The surface that the nanobody came to cover was a stretch of helix and several neighbouring loops on a wall-associated protein from Archangiaceae. It offered a mixture of nonpolar side chains, positive charges and exposed backbone.

The target sequence, possibly a single domain of the protein: MSQALGSSEPPQCKGQQHHLISRRIAKGLSRHPTLKGLYEPRDPRLVSRAKDEQAHCGYQEWHRKVDEEVVNWLEQFPQATPKQFMDKLREIYSRPEMKARFPNGF

The starting nanobody (VHH): ELQLVESGGGLVQAGGSLTVSCAASGRGFSTYILGWSRQAPGKERELVAVILPNGRTNYADTVKGRFTISRDNAKNTLYLQMNSLKPEDTAMYYCAAFSKRNPDLEYWGQGTQVTVSG

In silico complex, binder last:
């Protein structure tokens, strides 16, 4: 009784890769004095696999809030190093609700 | 792995110029994003200039127009030319290398002191 792979006609979100550098974050990075050019939109070095379709499909409120937080952080720290930026991303993705969505980190 | 050693720091009068250098040893110098950071007494370390492998440069607003970063891949050397120096530029200057492949990898030198008097 194999349940249908009917979810294959529209792209399935299950297990879909999440790119940590959204378009909004990339725009913030493009204005950052010292991090400009160091990261690409949808940078392939910064991906995480979502737990399931619900965790990643669409532009959800958790994603909007993460984007806003990161963009605000970039504006507050115009001389941040790449490591400081990476540490900020790790802090966000280590929060309980984010670990539930992305259990294997990035 | 990259090792970095700075040189060329010293005492200079306000309005003067100074160039600091960073010699690198190890593999892949030409592939790294390179930068200069500085740390004044009682302040956090701040990145002031960056040069990408393709030669594009970024500067903090506090030094733009006065500082010029450059790299010589044949000599594995990074430079920072500092003009119109001000007392607030006084700091320990650190050379840095950042891996594009692994953004967590940062290599730093031990620093060279720049002191601007007047």
């Amino acid at each position: 009784m194999s349940q249908a792979l009917g979810s294959s006609e529209p792209p399935q979100c299950k297990g879909q890769q999440h790119h940590l550098i959204s378009r909004r974050i990339a725009k913030g990075l493009s204005r950052h004095p010292t991090l400009k050019g160091l990261y690409e939109p949808r940078d392939p070095r910064l991906v995480s696999r979502a737990k399931d379709e619900q965790a990643h499909c669409g532009y959800q409120e958790w994603h909007r809030k993460v984007d806003e937080e990161v963009v605000n952080w970039l504006e507050q720290f115009p001389q941040a190093t790449p490591k400081q930026f990476m540490d900020k991303l790790r802090e966000i993705y280590s929060r309980p609700e984010m670990k539930a969505r992305f259990p294997n980190g990035f | 792995e990259l090792q970095l050693v700075e040189s060329g720091g010293g005492l200079v009068q306000a309005g003067g110029s100074l160039t600091v250098s960073c010699a690198a040893s190890g593999r892949g110098f030409s592939t790294y994003i390179l930068g200069w950071s500085r740390q004044a007494p009682g302040k956090e370390r701040e990145l002031v200039a960056v040069i990408l492998p393709n030669g594009r440069t970024n500067y903090a607003d506090t030094v733009k127009g006065r500082f010029t970063i450059s790299r010589d891949n044949a000599k594995n050397t990074l430079y920072l030319q500092m003009n119109s120096l001000k007392p607030e530029d006084t700091a320990m200057y650190y050379c840095a290398a950042f891996s594009k492949r692994n953004p967590d990898l940062e290599y730093w030198g031990q620093g060279t002191q720049v002191t601007v008097s007047g």

On the target, the helix contributed P82, K83, Q84, M86 and R90, and the loops contributed P33 to Y39, R45, L46 and Q79 to T81. Residues are numbered sequentially along each chain, not by an antibody scheme. All structures and effects on binding described here were predicted by computer, and none was measured in a laboratory. A script chose the swaps and made each candidate from the incumbent, the best design up to that point.

The first candidate carried Y59L in the binder's CDR2, and its predicted affinity was essentially unchanged. Neither it nor the starting design could be placed reliably on the target, so trading an aromatic ring for a branched aliphatic group had no contacts to interpret. The starting design remained the incumbent.

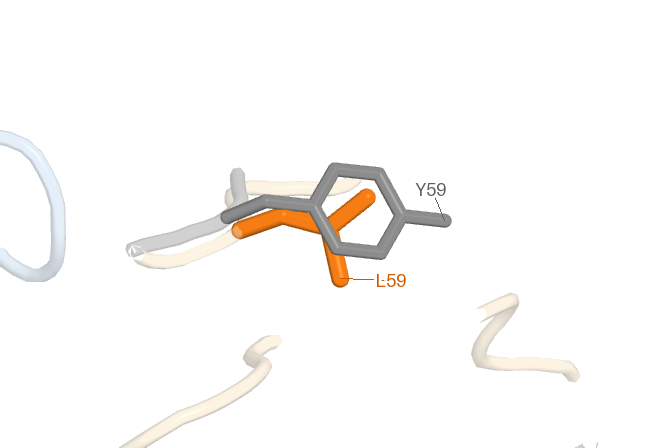
The Y59L swap with no target residue near enough to draw; close-ups show the old side chain in gray, the new one in orange and any target residues in blue. The close-ups each come from a single predicted structure, whose polar contacts are dashed; a bond that most other predictions lack is treated as absent in the text.

With L105V in CDR3, the nanobody was expected to be a weaker binder, and the swap was dropped. Valine is shorter than leucine and branches nearer the backbone, which might have altered the loop, but neither version had a dependable binding mode to show this.

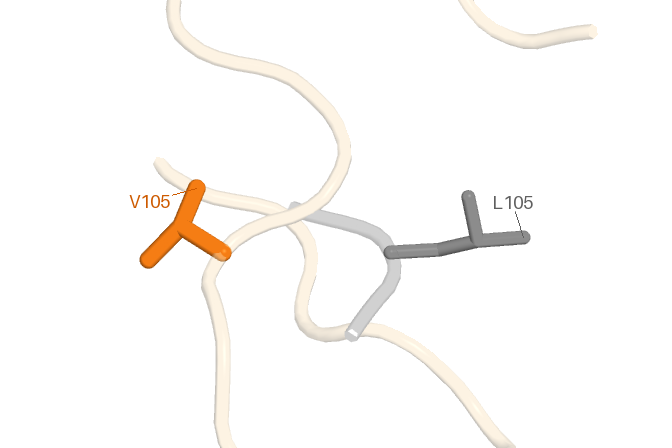
The L105V swap, with the old binder laid onto the new pose and no target residue within drawing range.

N58Q in CDR2 gave a lower predicted affinity. It preserved the amide and moved it outward by one carbon. With the docking uncertain before and after, no contact explained the loss, and the incumbent kept its asparagine.

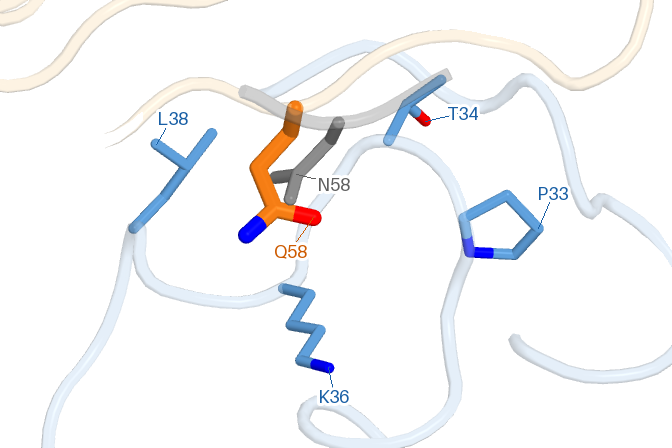
The N58Q swap beside target P33, T34, K36 and L38.

The next candidate combined V50F in CDR2 with R101K in CDR3 and was expected to bind more weakly. One swap added aromatic bulk, while the other changed the shape of a positive side chain. The complex remained ill defined and neither swap could be singled out, so both were discarded.

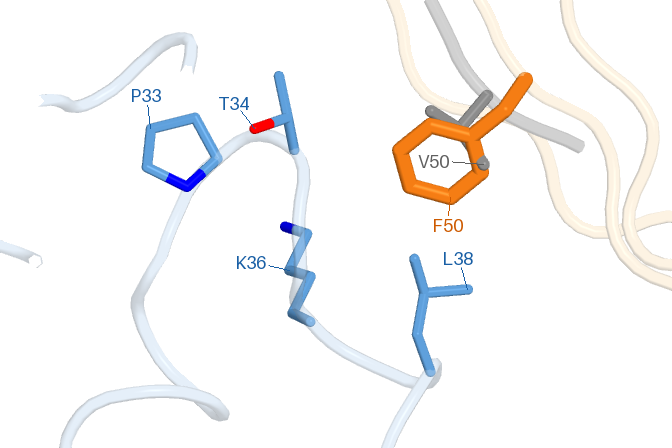
The V50F swap with target P33, T34, K36 and L38.

For F98Y in CDR3, predicted affinity was lower than the incumbent's. Tyrosine adds only a hydroxyl, which can be costly in nonpolar surroundings, but there was no trustworthy pose in which to check that idea. Phenylalanine stayed.

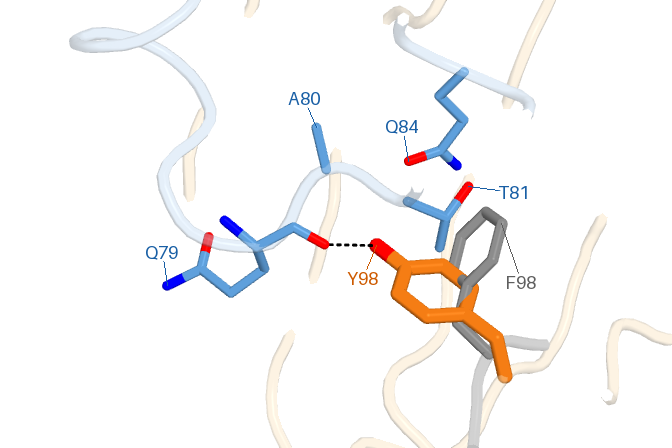
The F98Y swap near target Q79, A80, T81 and Q84, with the old binder laid onto the new pose.

Y59D in CDR2 produced a candidate expected to be a stronger binder, and it became the incumbent. The nanobody now settled into a defined position, in which D59 just grazed target P33. So slight a contact hardly explained the gain. Since leucine here had made little difference, the benefit probably came from the aspartate and not simply from losing the ring, perhaps because a negative charge suited this basic surface.

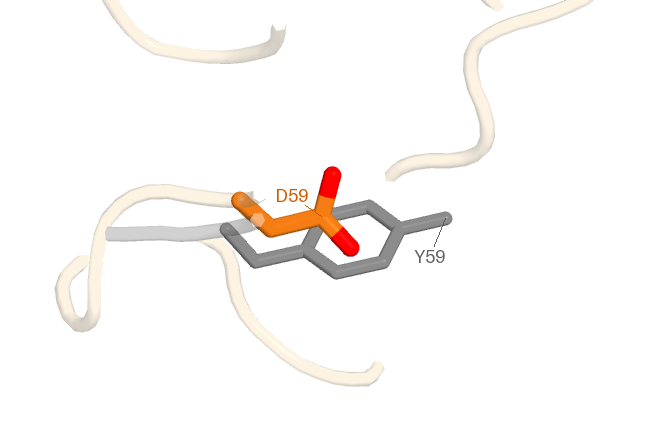
The Y59D swap, with no target residue close enough to be drawn.

When L52I and R56L were made together in CDR2, predicted affinity was lower, and neither was kept. In the incumbent, L52 had rested against target L38, while R56 had sat near the like charge of target K36. Removing that repulsion might have seemed helpful, yet the candidate lost its clear placement. Either the altered branching at 52 or the loss of arginine at 56 could have been responsible.

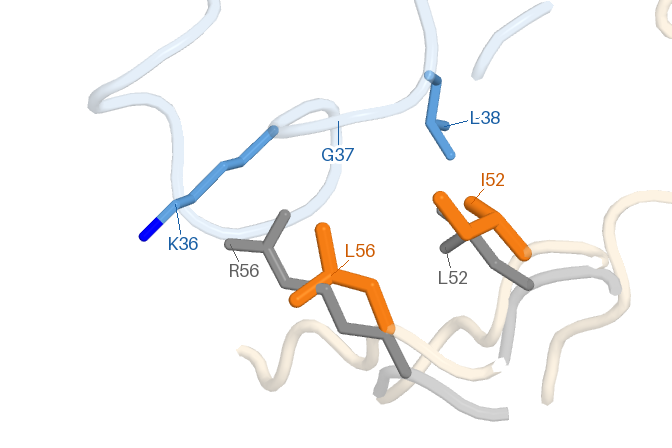
The L52I and R56L swaps with target K36, G37 and L38.

E106Y in CDR3 gave a higher predicted affinity and joined Y59D in the incumbent. The glutamate had lain against target K83 and hydrogen-bonded to its backbone. Tyrosine gave up that bond but kept the packing, plausibly because a flat ring suits the aliphatic stem of a lysine. Elsewhere, the backbone of binder L47 gained a hydrogen bond to target Q79, binder N58 gained one to the backbone of target T34, and binder R56 was no longer close to target K36. The improvement may therefore have reflected better seating of the whole nanobody.

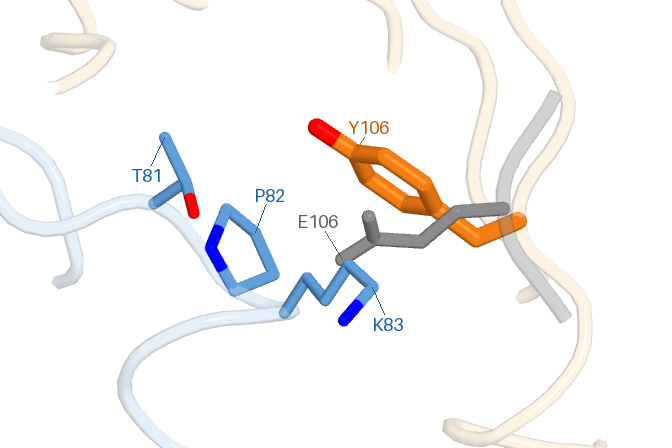
The E106Y swap beside target T81, P82 and K83.

The candidate bearing R56E in CDR2 was expected to be a much weaker binder and was set aside. The arginine had held no stable contact with the target, yet with glutamate no reliable complex emerged. Direct contacts did not account for this. Whatever had favored an acid at binder position 59 evidently did not extend to 56, even with target K36 in the neighbourhood.

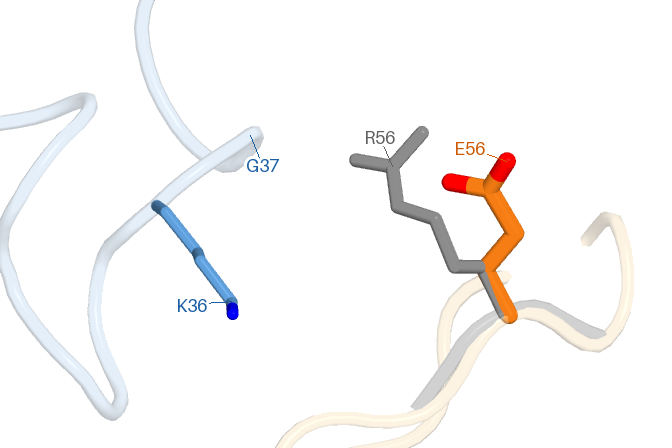
The R56E swap near target K36 and G37, with the variant laid onto the earlier design's pose.

S99D and P103Y, paired in CDR3, made predicted affinity far lower. Binder S99 had only brushed target R45, but P103 had nestled against target R45, L46 and M86. After the swaps the binding mode was uncertain. A compact proline that also stiffens the loop may have fitted where tyrosine could not, although the new charge at 99 could have contributed too. The incumbent stood.

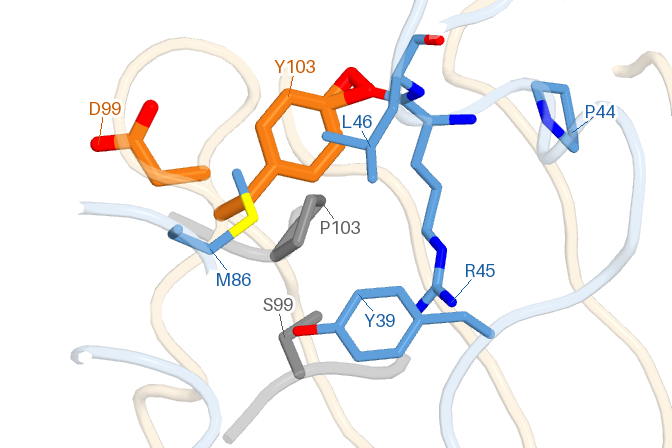
The P103Y and S99D swaps among target Y39, P44, R45, L46 and M86.

A candidate with L52F in CDR2 and L105E in CDR3 was expected to be a stronger binder, and both swaps were carried forward. Where leucine had skimmed target G37 and L38, phenylalanine packed against them, although binder I33 lost its own contact with L38. Position 105 made no lasting contact as either residue. A broad ring lying over a glycine and a leucine offered the more visible explanation, but the pairing left the credit unassigned.

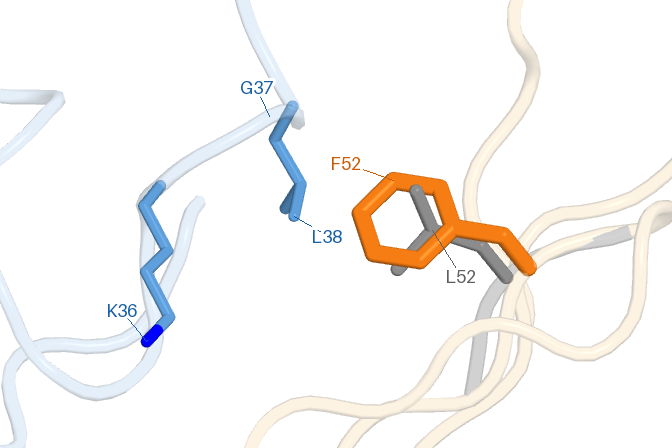
The L52F swap with target K36, G37 and L38.

After R56K in CDR2, predicted affinity was higher, and this candidate took over as incumbent. Arginine had lightly touched target G37, whereas lysine had no persistent partner, so no new contact explained the gain. Taken with the leucine and glutamate candidates, the result suggested that this position favored a positive charge, preferably on the slimmer side chain.

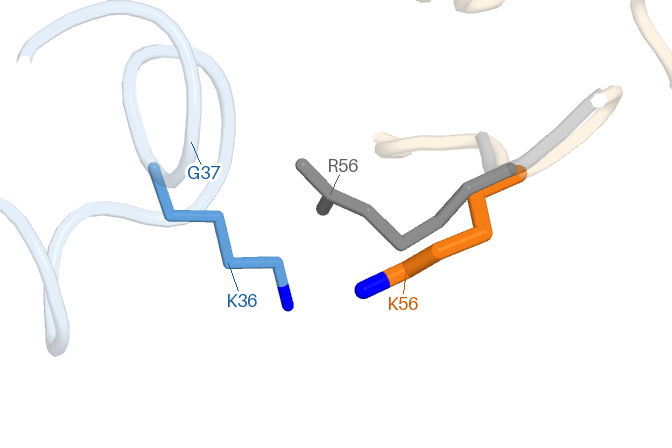
The R56K swap near target K36 and G37.

D104Y in CDR3 was expected to yield a far weaker binder and was rejected. The aspartate had formed a salt bridge with target R90 on the helix, and with tyrosine the nanobody had no well-defined position. A large neutral ring probably could not substitute for a short carboxylate paired with arginine.

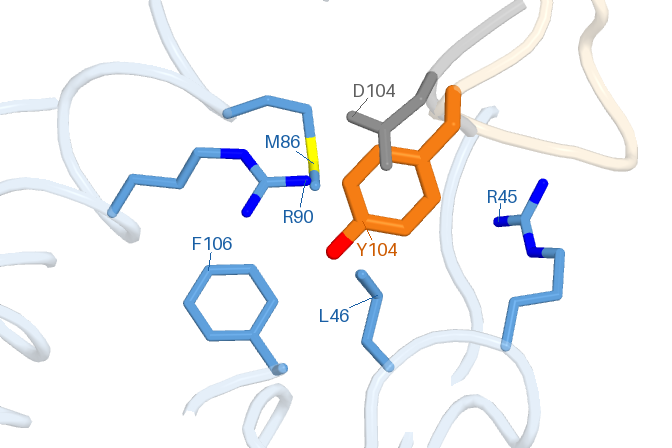
The D104Y swap with target R45, L46, M86, R90 and F106.

With F98L in CDR3, predicted affinity was much lower, so the incumbent was retained. The phenyl ring had packed against target P82, a favorable pairing of aromatic and proline rings, while the leucine version could not be docked with confidence. Together with the earlier tyrosine result, this implied a preference for a flat, wholly nonpolar ring.

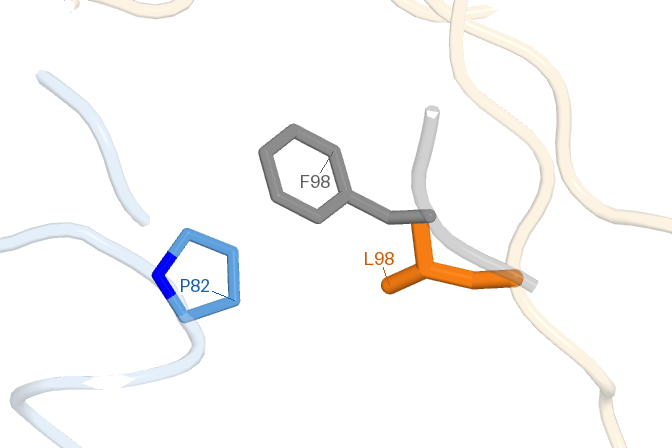
The F98L swap beside target P82.

Combining N58H in CDR2 with F98N in CDR3 gave a candidate expected to be a much weaker binder, and neither swap was adopted. Binder N58 had lain against target T34 and K36 and hydrogen-bonded to their backbone, while F98 had covered target P82. No dependable pose survived the changes. Histidine may have missed the amide's bonding geometry, and a small polar residue was an unlikely replacement for the ring, but their separate costs were unknown.

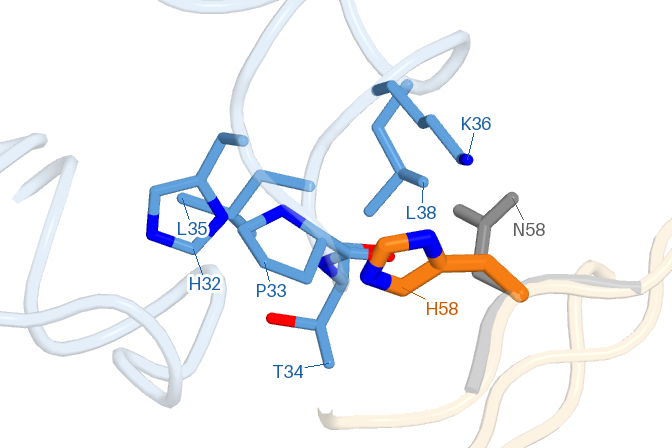
The N58H swap near target P33, T34, L35 and K36, with the variant laid onto the earlier design's pose.

K100Y in CDR3 left predicted affinity far lower, and the lysine was kept. Its backbone had hydrogen-bonded to target R45, whereas the variant had no settled placement. Tyrosine has the same backbone groups, so that contact alone did not explain the loss. The bulky ring may instead have shifted the loop.

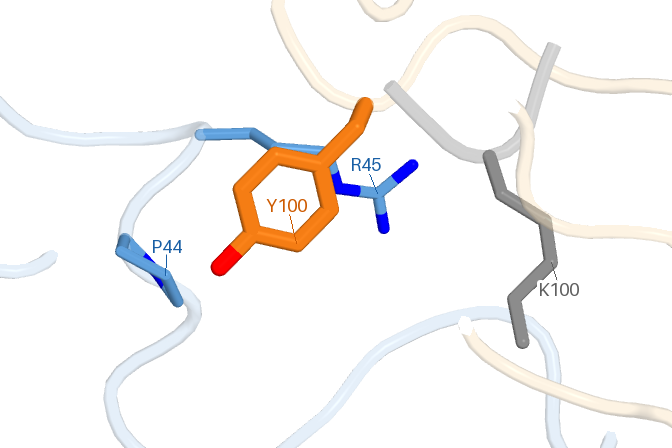
The K100Y swap with target P44 and R45.

The best design overall was the incumbent established by R56K, which carried L52F, R56K, Y59D, L105E and E106Y. Its predicted affinity was far higher than that of the starting design, and its interface was modelled with confidence.

Its sequence: ELQLVESGGGLVQAGGSLTVSCAASGRGFSTYILGWSRQAPGKERELVAVIFPNGKTNDADTVKGRFTISRDNAKNTLYLQMNSLKPEDTAMYYCAAFSKRNPDEYYWGQGTQVTVSG

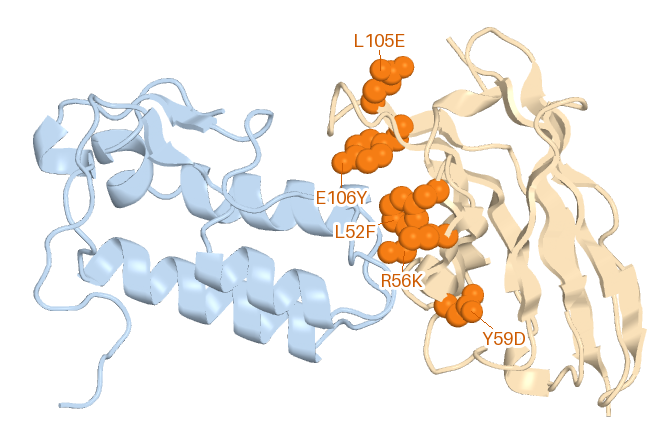
The whole final complex, with the target in pale blue, the binder in pale orange and the side chains that differ from the start as orange spheres.

For this target, the predictions favored a CDR3 matched to the helix and its adjoining loop. That meant phenylalanine at 98 against target P82, a compact proline at 103 against target R45, L46 and M86, and aspartate at 104 opposite target R90. Tyrosine at 106 lay along target P82 and K83 and hydrogen-bonded to the P82 backbone, while binder K100 held target R45 through its own backbone. In CDR2, the favored pattern was an aromatic ring at 52 over target G37 and L38, and a short amide at 58 for the backbone of target T34 and K36. Lysine at 56 and aspartate at 59 were preferred despite little direct contact.

The binder's framework, whose contact residues were never varied, also carried part of the modelled interface. Its E46, L47, A60 and T62 gathered around target Q79, its L47 and W108 met target T81, and the backbone of its R45 bonded to target Q84.

The predictions argued most clearly against an acid at 56, replacing the phenyl ring at 98, and tyrosine at 100 or 104. Candidates that disturbed binder N58 or P103 also fared poorly, though most of that evidence came from paired swaps.